Substitutions in an antibody Fv against a CsbD-like domain-containing protein

Target sequence: MDYLRIKGNWNELKGRAKQEWADLTDDDLLYEEGREDELLGRIQTRTGRTRDEIRDWFDRQLDML

Starting heavy and light chains, each numbered sequentially: VH: EVQLQQSGAELVKPGSSVKISCKTSGDTFTFYRMNWVKQSHGKSLEWIGNIFSFFGYARYNQKFKGKATLTVDKSSSTAYIQLNSLTSEDSAVYYCARRPIGRKTLKALAFDYWGQGTTLTVSS VL: DIVMTQSPASLSASVGDTVTITCRASEFIRNSLTWYQQKQGGSPQLLVYAASNLADAVPSRFSGSGSGTQFSLKINRLQPEDFGTYYCQHVSYSSSAFGGGTKLEIK

Backbone model:
């Protein structure tokens, strides 16, 4: 299941995100299925990056799974 | 078994827009990478772009930037392509095709499921 | 962008023949090469992935080979159902490129 592959790798993805954007906290990176827009919003607020920058970065990281 | 069901054939006037749908059934996948492919009559396959349903992020072949817009509705497992400012050059069969999320499996580099195609005819 | 050059563009062959179709990448793509079959009136169907792995239910008379930039699809003892068009493809995370296709026709 593709969601389960994301969920099973989420700790690794969080670690990569905190390395990329040092201001992120574990609370910023809390994720629940169906709440992807809220996750994106928290990352955007914390980092000041555009939505497209964040989406592009995550798209590339999730491709590496 | 996974199936991709596309919306029906379209006959439209030049200058108009059209939205073609691609609904996934037969599994419980929440997220996917949906690709769109154009095939003009007697011609090769052209990749239009893809969209990853996680954040709804689309990437486009440069040739189709401004022509095509890709979207997803995760709640209905449906991907869409909208084609704008239609001309006779846009007349073709349009396919949706799915790719796995990540690349760690051998099949990750293949479009393993294809829709049946949607014929678009743009006539004056 | 990576360009896939496929040859021949068309090929006439008889039932029972062995044919080979080639695909060249403009850059090194390791084994990231897929083959599709498209029969008249149908959608493309996955035939070979990762250069040499047959998709499910594909007959063993099909075989893919190659790595790097040069790839081949071989069809042994052609059957009537094998006539159609064949495409190679390379996929990256951000893009895809298809070869121009090879139309395989009955002689």
């Amino acid at each position: 299941m593709d969601y389960l592959r994301i969920k099973g790798n989420w700790n690794e993805l969080k670690g990569r995100a905190k390395q990329e954007w040092a201001d992120l906290t574990d609370d910023d990176l809390l994720y629940e299925e169906g709440r992807e827009d809220e996750l994106l919003g928290r990352i955007q607020t914390r980092t000041g990056r555009t939505r497209d920058e964040i989406r592009d970065w995550f798209d590339r990281q999730l491709d590496m799974l | 078994e996974v199936q991709l069901q596309q919306s029906g054939a379209e006959l439209v006037k030049p200058g108009s827009s059209v939205k073609i749908s691609c609904k996934t059934s037969g599994d419980t996948f929440t997220f996917y990478r949906m690709n769109w492919v154009k095939q003009s009559h007697g011609k090769s396959l052209e990749w239009i772009g893809n969209i990853f349903s996680f954040f709804g992020y689309a990437r486009y072949n440069q040739k189709f930037k401004g022509k095509a817009t890709l979207t997803v509705d995760k709640s209905s497992s449906t991907a869409y392509i909208q084609l704008n400012s239609l001309t006779s050059e846009d007349s073709a069969v349009y396919y949706c095709a799915r790719r796995p999320i990540g690349r760690k499996t051998l099949k990750a580099l293949a479009f393993d499921y294809w829709g049946q195609g949607t014929t678009l005819t743009v006539s004056s | 962008d990576i360009v896939m050059t496929q040859s021949p563009a068309s090929l006439s062959a008889s039932v029972g023949d062995t044919v080979t179709i080639t695909c060249r990448a403009s850059e090194f793509i390791r084994n990231s090469l897929t083959w599709y079959q498209q029969k008249q009136g149908g959608s493309p169907q996955l035939l070979v992935y990762a250069a040499s792995n047959l998709a499910d239910a594909v007959p063993s008379r099909f075989s893919g080979s190659g790595s790097g930039t040069q790839f081949s699809l071989k069809i042994n003892r052609l059957q009537p159902e094998d006539f159609g068009t064949y495409y190679c493809q390379h996929v990256s995370y951000s893009s895809s490129a298809f070869g121009g296709g090879t139309k395989l026709e009955i002689k």

Every structure and every effect on binding here is a computational prediction, not a measurement.

1. Is a candidate with aspartate in place of heavy Phe55 and histidine in place of heavy Gly102 worth synthesizing for tighter binding? Prediction: no, it probably binds far worse. No reliable pose emerges. Heavy Phe55 normally nestles against target Glu36, Leu39, Leu40, Arg55 and Phe58, a largely greasy patch that plausibly rejects an acid, though the histidine may contribute.

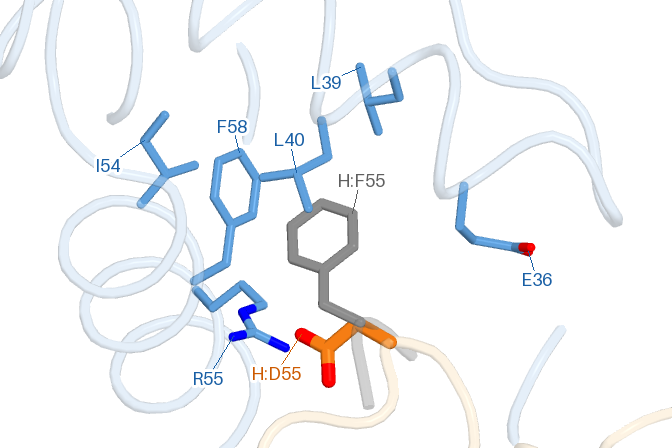
Aspartate at heavy 55, overlaid on the earlier pose (old side chain gray, new orange), with target Leu39, Leu40 and Phe58 in blue. Only one of the repeated predictions is pictured each time, with dashes for its possible hydrogen bonds; the text counts only contacts that most of the models share.

2. Keep, cut or indifferent: leucine in place of heavy Phe54, proline in place of heavy Ala58 and lysine in place of heavy Arg99? Prediction: cut; binding worsens. Leucine retains target Tyr31 and Glu36 but loses Ile6, Trp10, Leu39 and Leu62, suggesting it underfills this hydrophobic site. Lysine drops the salt bridge to target Asp63, while position 58 stays out of contact.

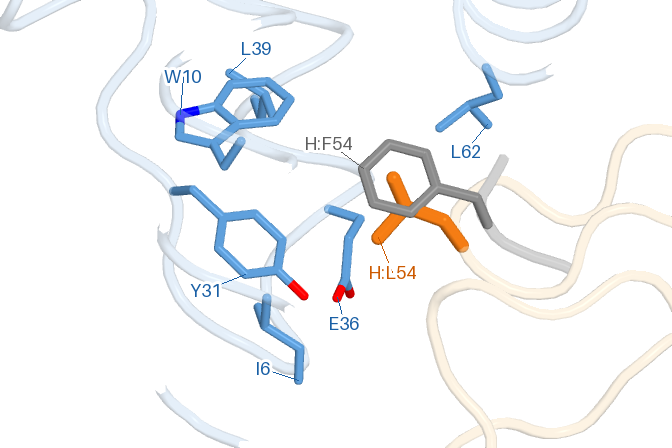
Leucine at heavy 54, with target Ile6, Trp10 and Tyr31.

3. Good or bad for binding: asparagine in place of heavy Phe29, threonine in place of heavy Arg33 and glycine in place of heavy Arg99? Prediction: very bad. The model cannot place the antibody confidently. The original phenylalanine touches target Met1 and Asp2, and the arginines pair with target Asp59 and Asp63, so lost charge complementarity is a possible cause.

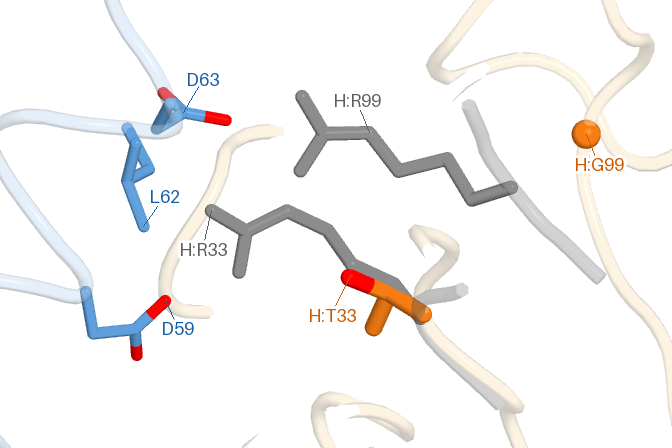
Threonine at heavy 33 and glycine at 99, overlaid near target Asp59 and Asp63.

4. Is binding preserved, improved or reduced with leucine in place of heavy Phe31? Prediction: improved. Leucine trades target Tyr3, Ile6 and Glu36 for Arg5, and heavy Phe52 now reaches target Ile6. The contacts do not clearly explain the gain, though the ring may have been an awkward fit. This becomes the running best.

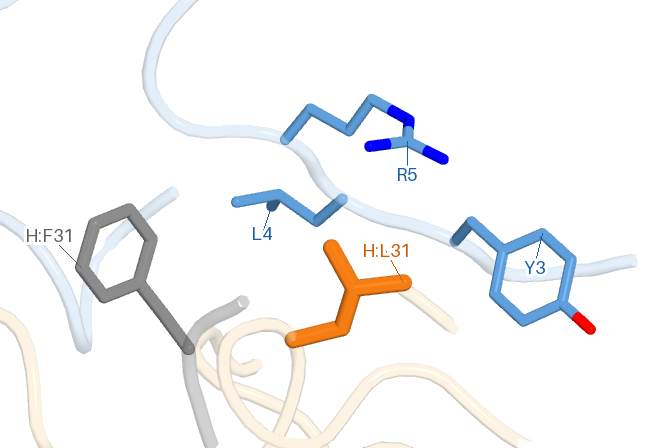
Leucine at heavy 31, with target Tyr3, Leu4 and Arg5.

5. Is binding gained or reduced with tryptophan in place of heavy Phe55 and lysine in place of heavy Arg59? Prediction: greatly reduced. Tryptophan keeps the old contacts and adds target Ile54, but heavy Phe54 loses target Leu62, perhaps through crowding. Lysine bridges only to target Asp56, whereas arginine's broader charged group also holds Asp59.

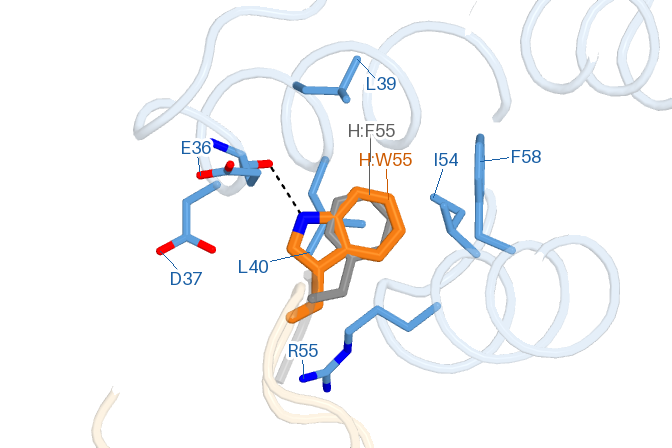
Tryptophan at heavy 55, with target Leu39, Ile54 and Phe58.

6. May I ask whether aspartate in place of heavy Leu31, methionine in place of heavy Phe52 and tyrosine in place of heavy Leu109 are bad news for binding? Prediction: no, good news. Aspartate adds a salt bridge to target Arg5 and a hydrogen bond to the Ile6 backbone. Flexible methionine lies against target Phe58 and Asp59 instead of Ile6 and Leu62, and tyrosine newly hydrogen-bonds to target Asp63. Any could contribute, and all enter the running best.

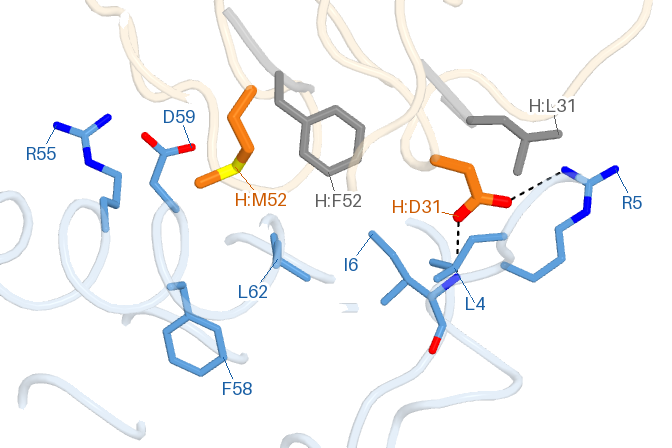
Aspartate at heavy 31 and methionine at 52, with target Arg5, Phe58 and Asp59.

7. For tighter binding, is it worth making the candidate with valine in place of heavy Ser53 and leucine in place of heavy Ile101? Prediction: yes, likely worth it. Leucine keeps target Ile6 and Leu62 and adds Leu4, so its branching may suit this nonpolar surface. Position 53 has no lasting target contact either way. Both substitutions carry forward.

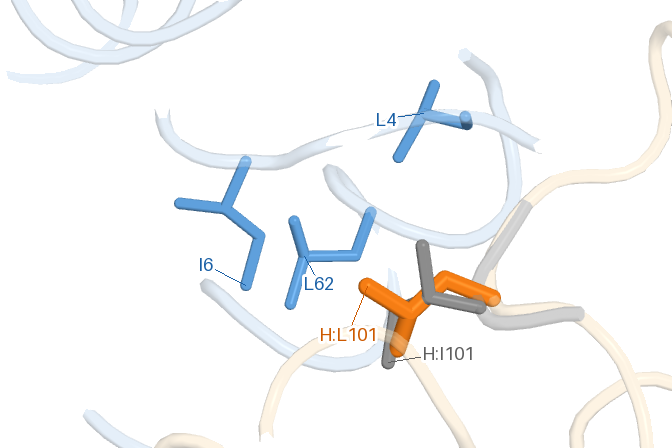
Leucine at heavy 101, with target Leu4, Ile6 and Leu62.

8. What is the call on leucine in place of heavy Arg33 with glycine in place of heavy Phe55? Prediction: cut; binding worsens sharply. The candidate finds no dependable pose. Leucine cannot form arginine's salt bridge to target Asp59, and glycine has nothing to lay against target Leu39, Leu40 and Phe58. Either loss might suffice.

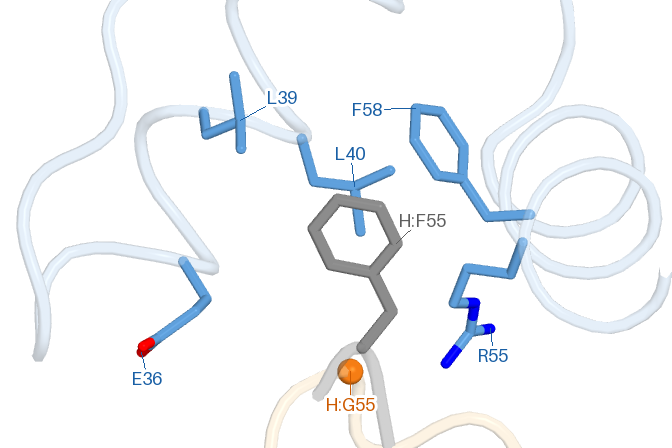
Glycine at heavy 55, overlaid near target Leu39, Leu40 and Phe58.

9. Are histidine in place of heavy Arg59, leucine in place of heavy Pro100 and methionine in place of light Tyr93 good or bad for binding? Prediction: bad. Histidine swaps salt bridges to target Asp56 and Asp59 for a hydrogen bond to Asp59. Leucine still touches target Tyr3, and methionine target Arg60 and Asp63. Heavy Arg103 also loses its bridge to target Asp63, so the cost may be shared.

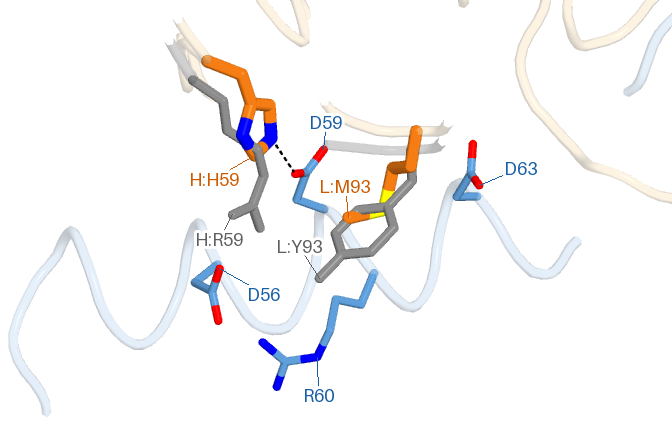
Histidine at heavy 59 and methionine at light 93, with target Asp56, Asp59, Arg60 and Asp63.

10. Do glutamine in place of heavy Asp27 and tyrosines in place of heavy Thr30 and Arg33 preserve, improve or reduce binding? Prediction: they reduce it greatly. The antibody shifts, and heavy positions 27 and 31 both lose their salt bridges to target Arg5. Heavy Tyr33 hydrogen-bonds to target Asp59 but cannot match its charge, while heavy Tyr30 only grazes target Glu33. Weakened charge pairing is a plausible explanation.

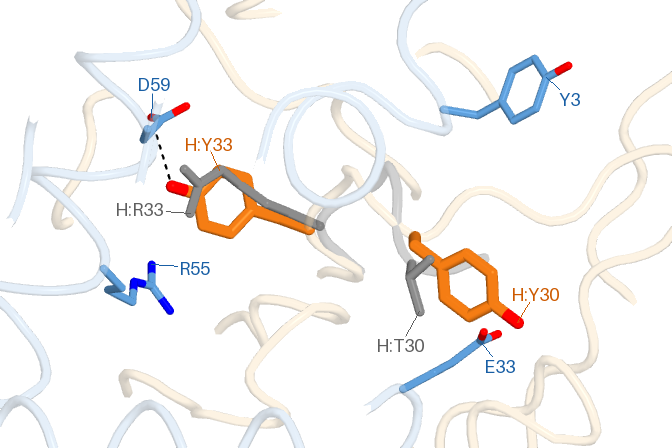
Tyrosines at heavy 30 and 33, with target Glu33, Arg55 and Asp59.

11. Is binding gained or reduced with aspartate in place of heavy Gly56, lysine in place of heavy Arg99 and arginine in place of heavy Lys107? Prediction: gained. Position 56 loses its backbone hydrogen bond to target Arg55, position 99 loses its bridge to target Asp63, and position 107 moves from target Tyr3 to Met1. These changes hardly explain the gain, although heavy Gly102 adds a backbone bond to target Leu62. All three join the running best.

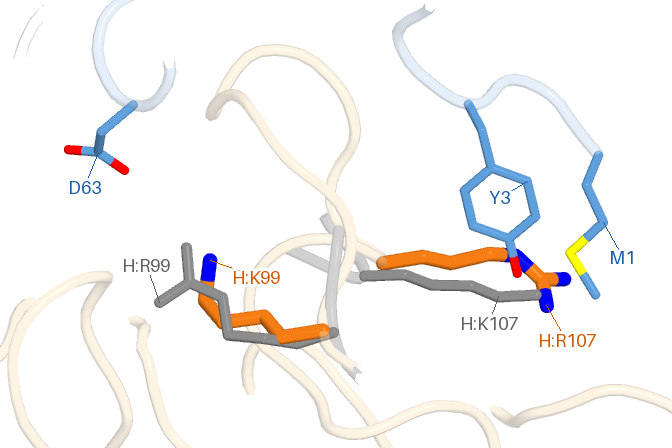
Lysine at heavy 99 and arginine at 107, with target Met1, Tyr3 and Asp63.

12. Would phenylalanine in place of heavy Asp31, serine in place of heavy Tyr32 and leucine in place of heavy Phe54 be bad news for binding? Prediction: yes, very bad news. The pose moves, and the new ring abandons target Arg5 for a patch including Ile6, Trp10 and Tyr31. Leucine only brushes that region, and serine loses target Tyr3. The relocated ring apparently cannot compensate.

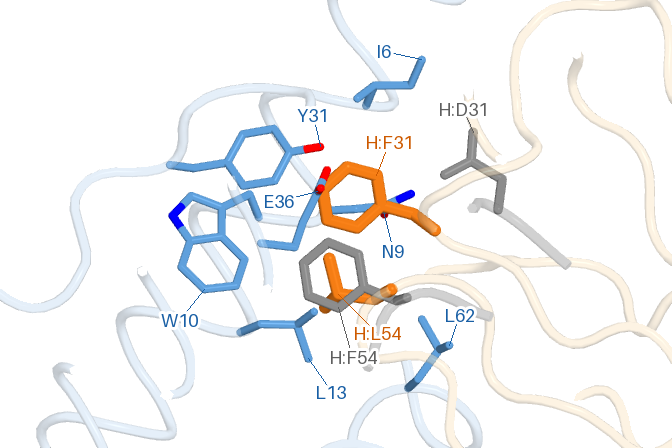
Phenylalanine at heavy 31 and leucine at 54, with target Ile6, Trp10 and Tyr31.

13. Does phenylalanine in place of heavy Asp31, with lysine in place of heavy Thr105, merit synthesis for tighter binding? Prediction: no, it probably binds much worse. Phenylalanine touches target Ile6 but forfeits the Arg5 salt bridge, and heavy Phe54 loses target Ile6, hinting that the rings compete. Lysine also gives up threonine's hydrogen bond to the target Asp2 backbone.

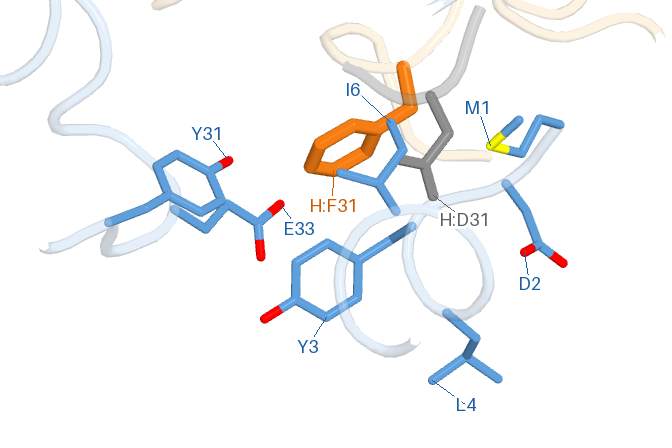
Phenylalanine at heavy 31, with target Tyr3, Leu4 and Ile6.

14. Keep, cut or indifferent: glutamate in place of heavy Met52? Prediction: cut; binding worsens drastically. This substitution alone leaves the model without a credible pose. Methionine rests on target Phe58, Asp59 and Leu62, so glutamate would presumably bury a negative charge among nonpolar groups and beside another acid.

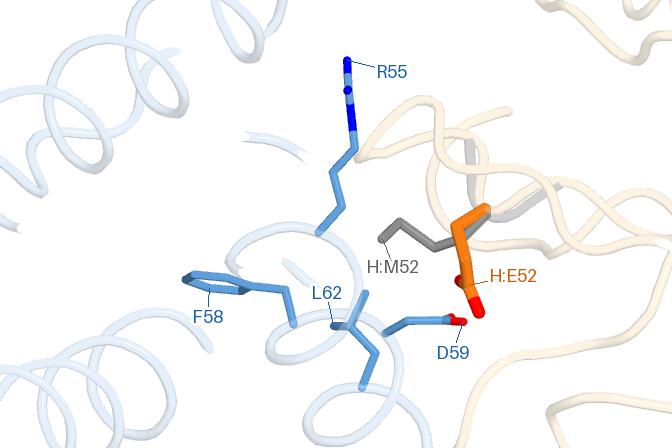
Glutamate at heavy 52, overlaid near target Phe58, Asp59 and Leu62.

15. Good or bad for binding: tyrosine in place of heavy Thr30, asparagine in place of heavy Arg33 and isoleucine in place of heavy Phe55? Prediction: very bad. No convincing complex forms. Asparagine lacks the charge to pair with target Asp59, and isoleucine may fit target Leu39, Leu40 and Phe58 less well than a flat ring. The tyrosine's role cannot be separated.

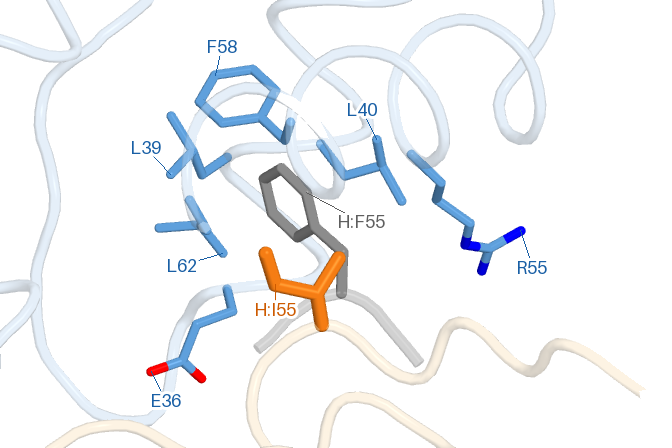
Isoleucine at heavy 55, overlaid near target Leu39, Leu40 and Phe58.

16. Is binding preserved, improved or reduced with valine in place of heavy Thr30? Prediction: preserved. These similarly shaped residues both just skim target Ile6, Tyr31 and Glu36, suggesting that the hydroxyl matters little. The running best stays unchanged.

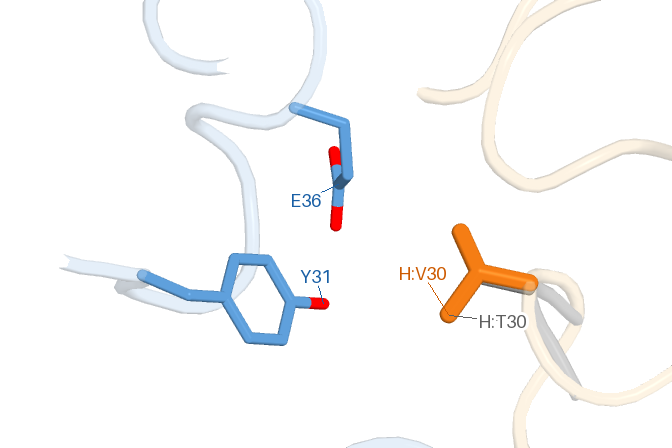
Valine at heavy 30, with target Tyr31 and Glu36.

17. Is binding gained or reduced with serine in place of heavy Thr30, tyrosine in place of heavy Phe55 and isoleucine in place of heavy Tyr113? Prediction: greatly reduced. The pose becomes uncertain. Heavy Thr30 and Tyr113 have little or no target contact, so suspicion falls on adding a hydroxyl near target Leu39, Leu40 and Phe58, though indirect effects remain possible.

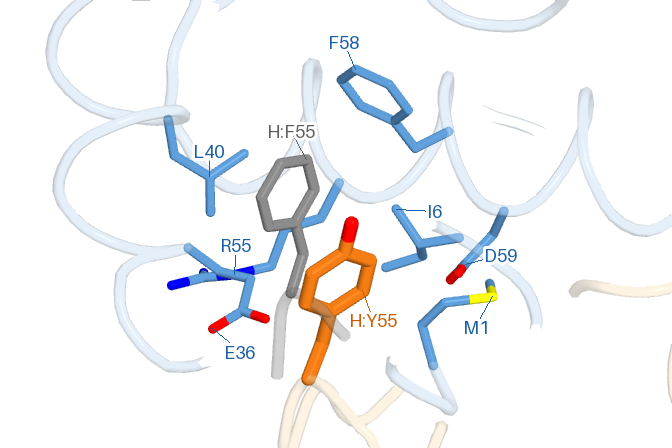
Tyrosine at heavy 55, with target Glu36, Leu40 and Phe58.

18. Might I ask whether histidine in place of heavy Arg59, tyrosine in place of heavy Thr105 and tryptophan in place of heavy Tyr113 are bad news for binding? Prediction: neither good nor bad. Histidine again trades salt bridges for a hydrogen bond to target Asp59. Tyrosine replaces the bond to the target Asp2 backbone with packing on Asp2, Tyr3 and Leu4, perhaps compensating. Position 113 remains out of contact, and nothing carries forward.

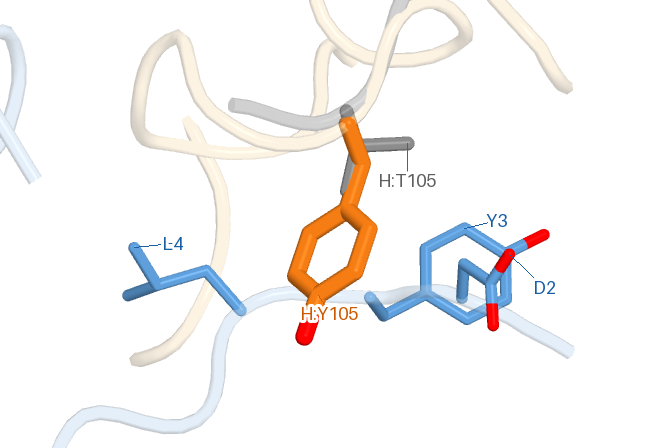
Tyrosine at heavy 105, with target Asp2, Tyr3 and Leu4.

The best design overall is candidate 11, which includes the substitutions kept from candidates 6 and 7. It has a confidently modelled interface and is predicted to bind far better than the start.

Final sequences: VH: EVQLQQSGAELVKPGSSVKISCKTSGDTFTDYRMNWVKQSHGKSLEWIGNIMVFFDYARYNQKFKGKATLTVDKSSSTAYIQLNSLTSEDSAVYYCARKPLGRKTLRAYAFDYWGQGTTLTVSS VL: DIVMTQSPASLSASVGDTVTITCRASEFIRNSLTWYQQKQGGSPQLLVYAASNLADAVPSRFSGSGSGTQFSLKINRLQPEDFGTYYCQHVSYSSSAFGGGTKLEIK

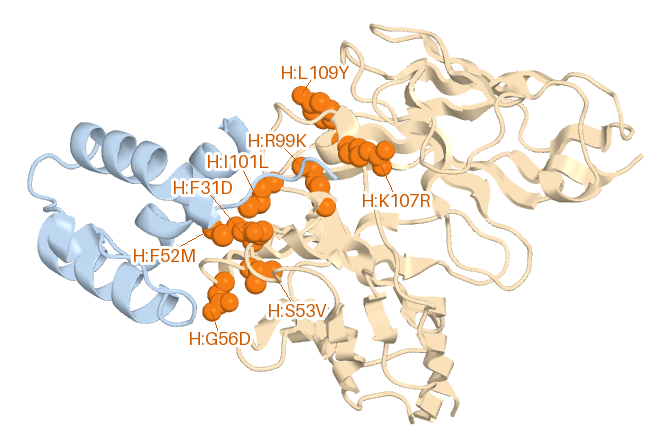
The final complex, target pale blue and antibody pale orange, with side chains changed from the start as orange spheres.

The predictions favor a hydrophobic center. Heavy Phe54 covers target Ile6, Trp10 and Tyr31, and heavy Phe55 covers target Leu39, Leu40 and Phe58. Every candidate replacing either ring fares worse, though always alongside other substitutions. Heavy 52 and 101 suit nonpolar chains, such as methionine and leucine, against target Leu62 and its neighbors.

Around that center, they favor complementary charges: heavy Asp27 and Asp31 for target Arg5, heavy Arg33 and Arg59 for target Asp59 and Asp56, and heavy Arg103 for target Asp63. Heavy 99 can do without its salt bridge, and heavy 30 accepts valine. They argue against an acid at heavy 52, phenylalanine at heavy 31, and giving up heavy Arg33 or either central ring.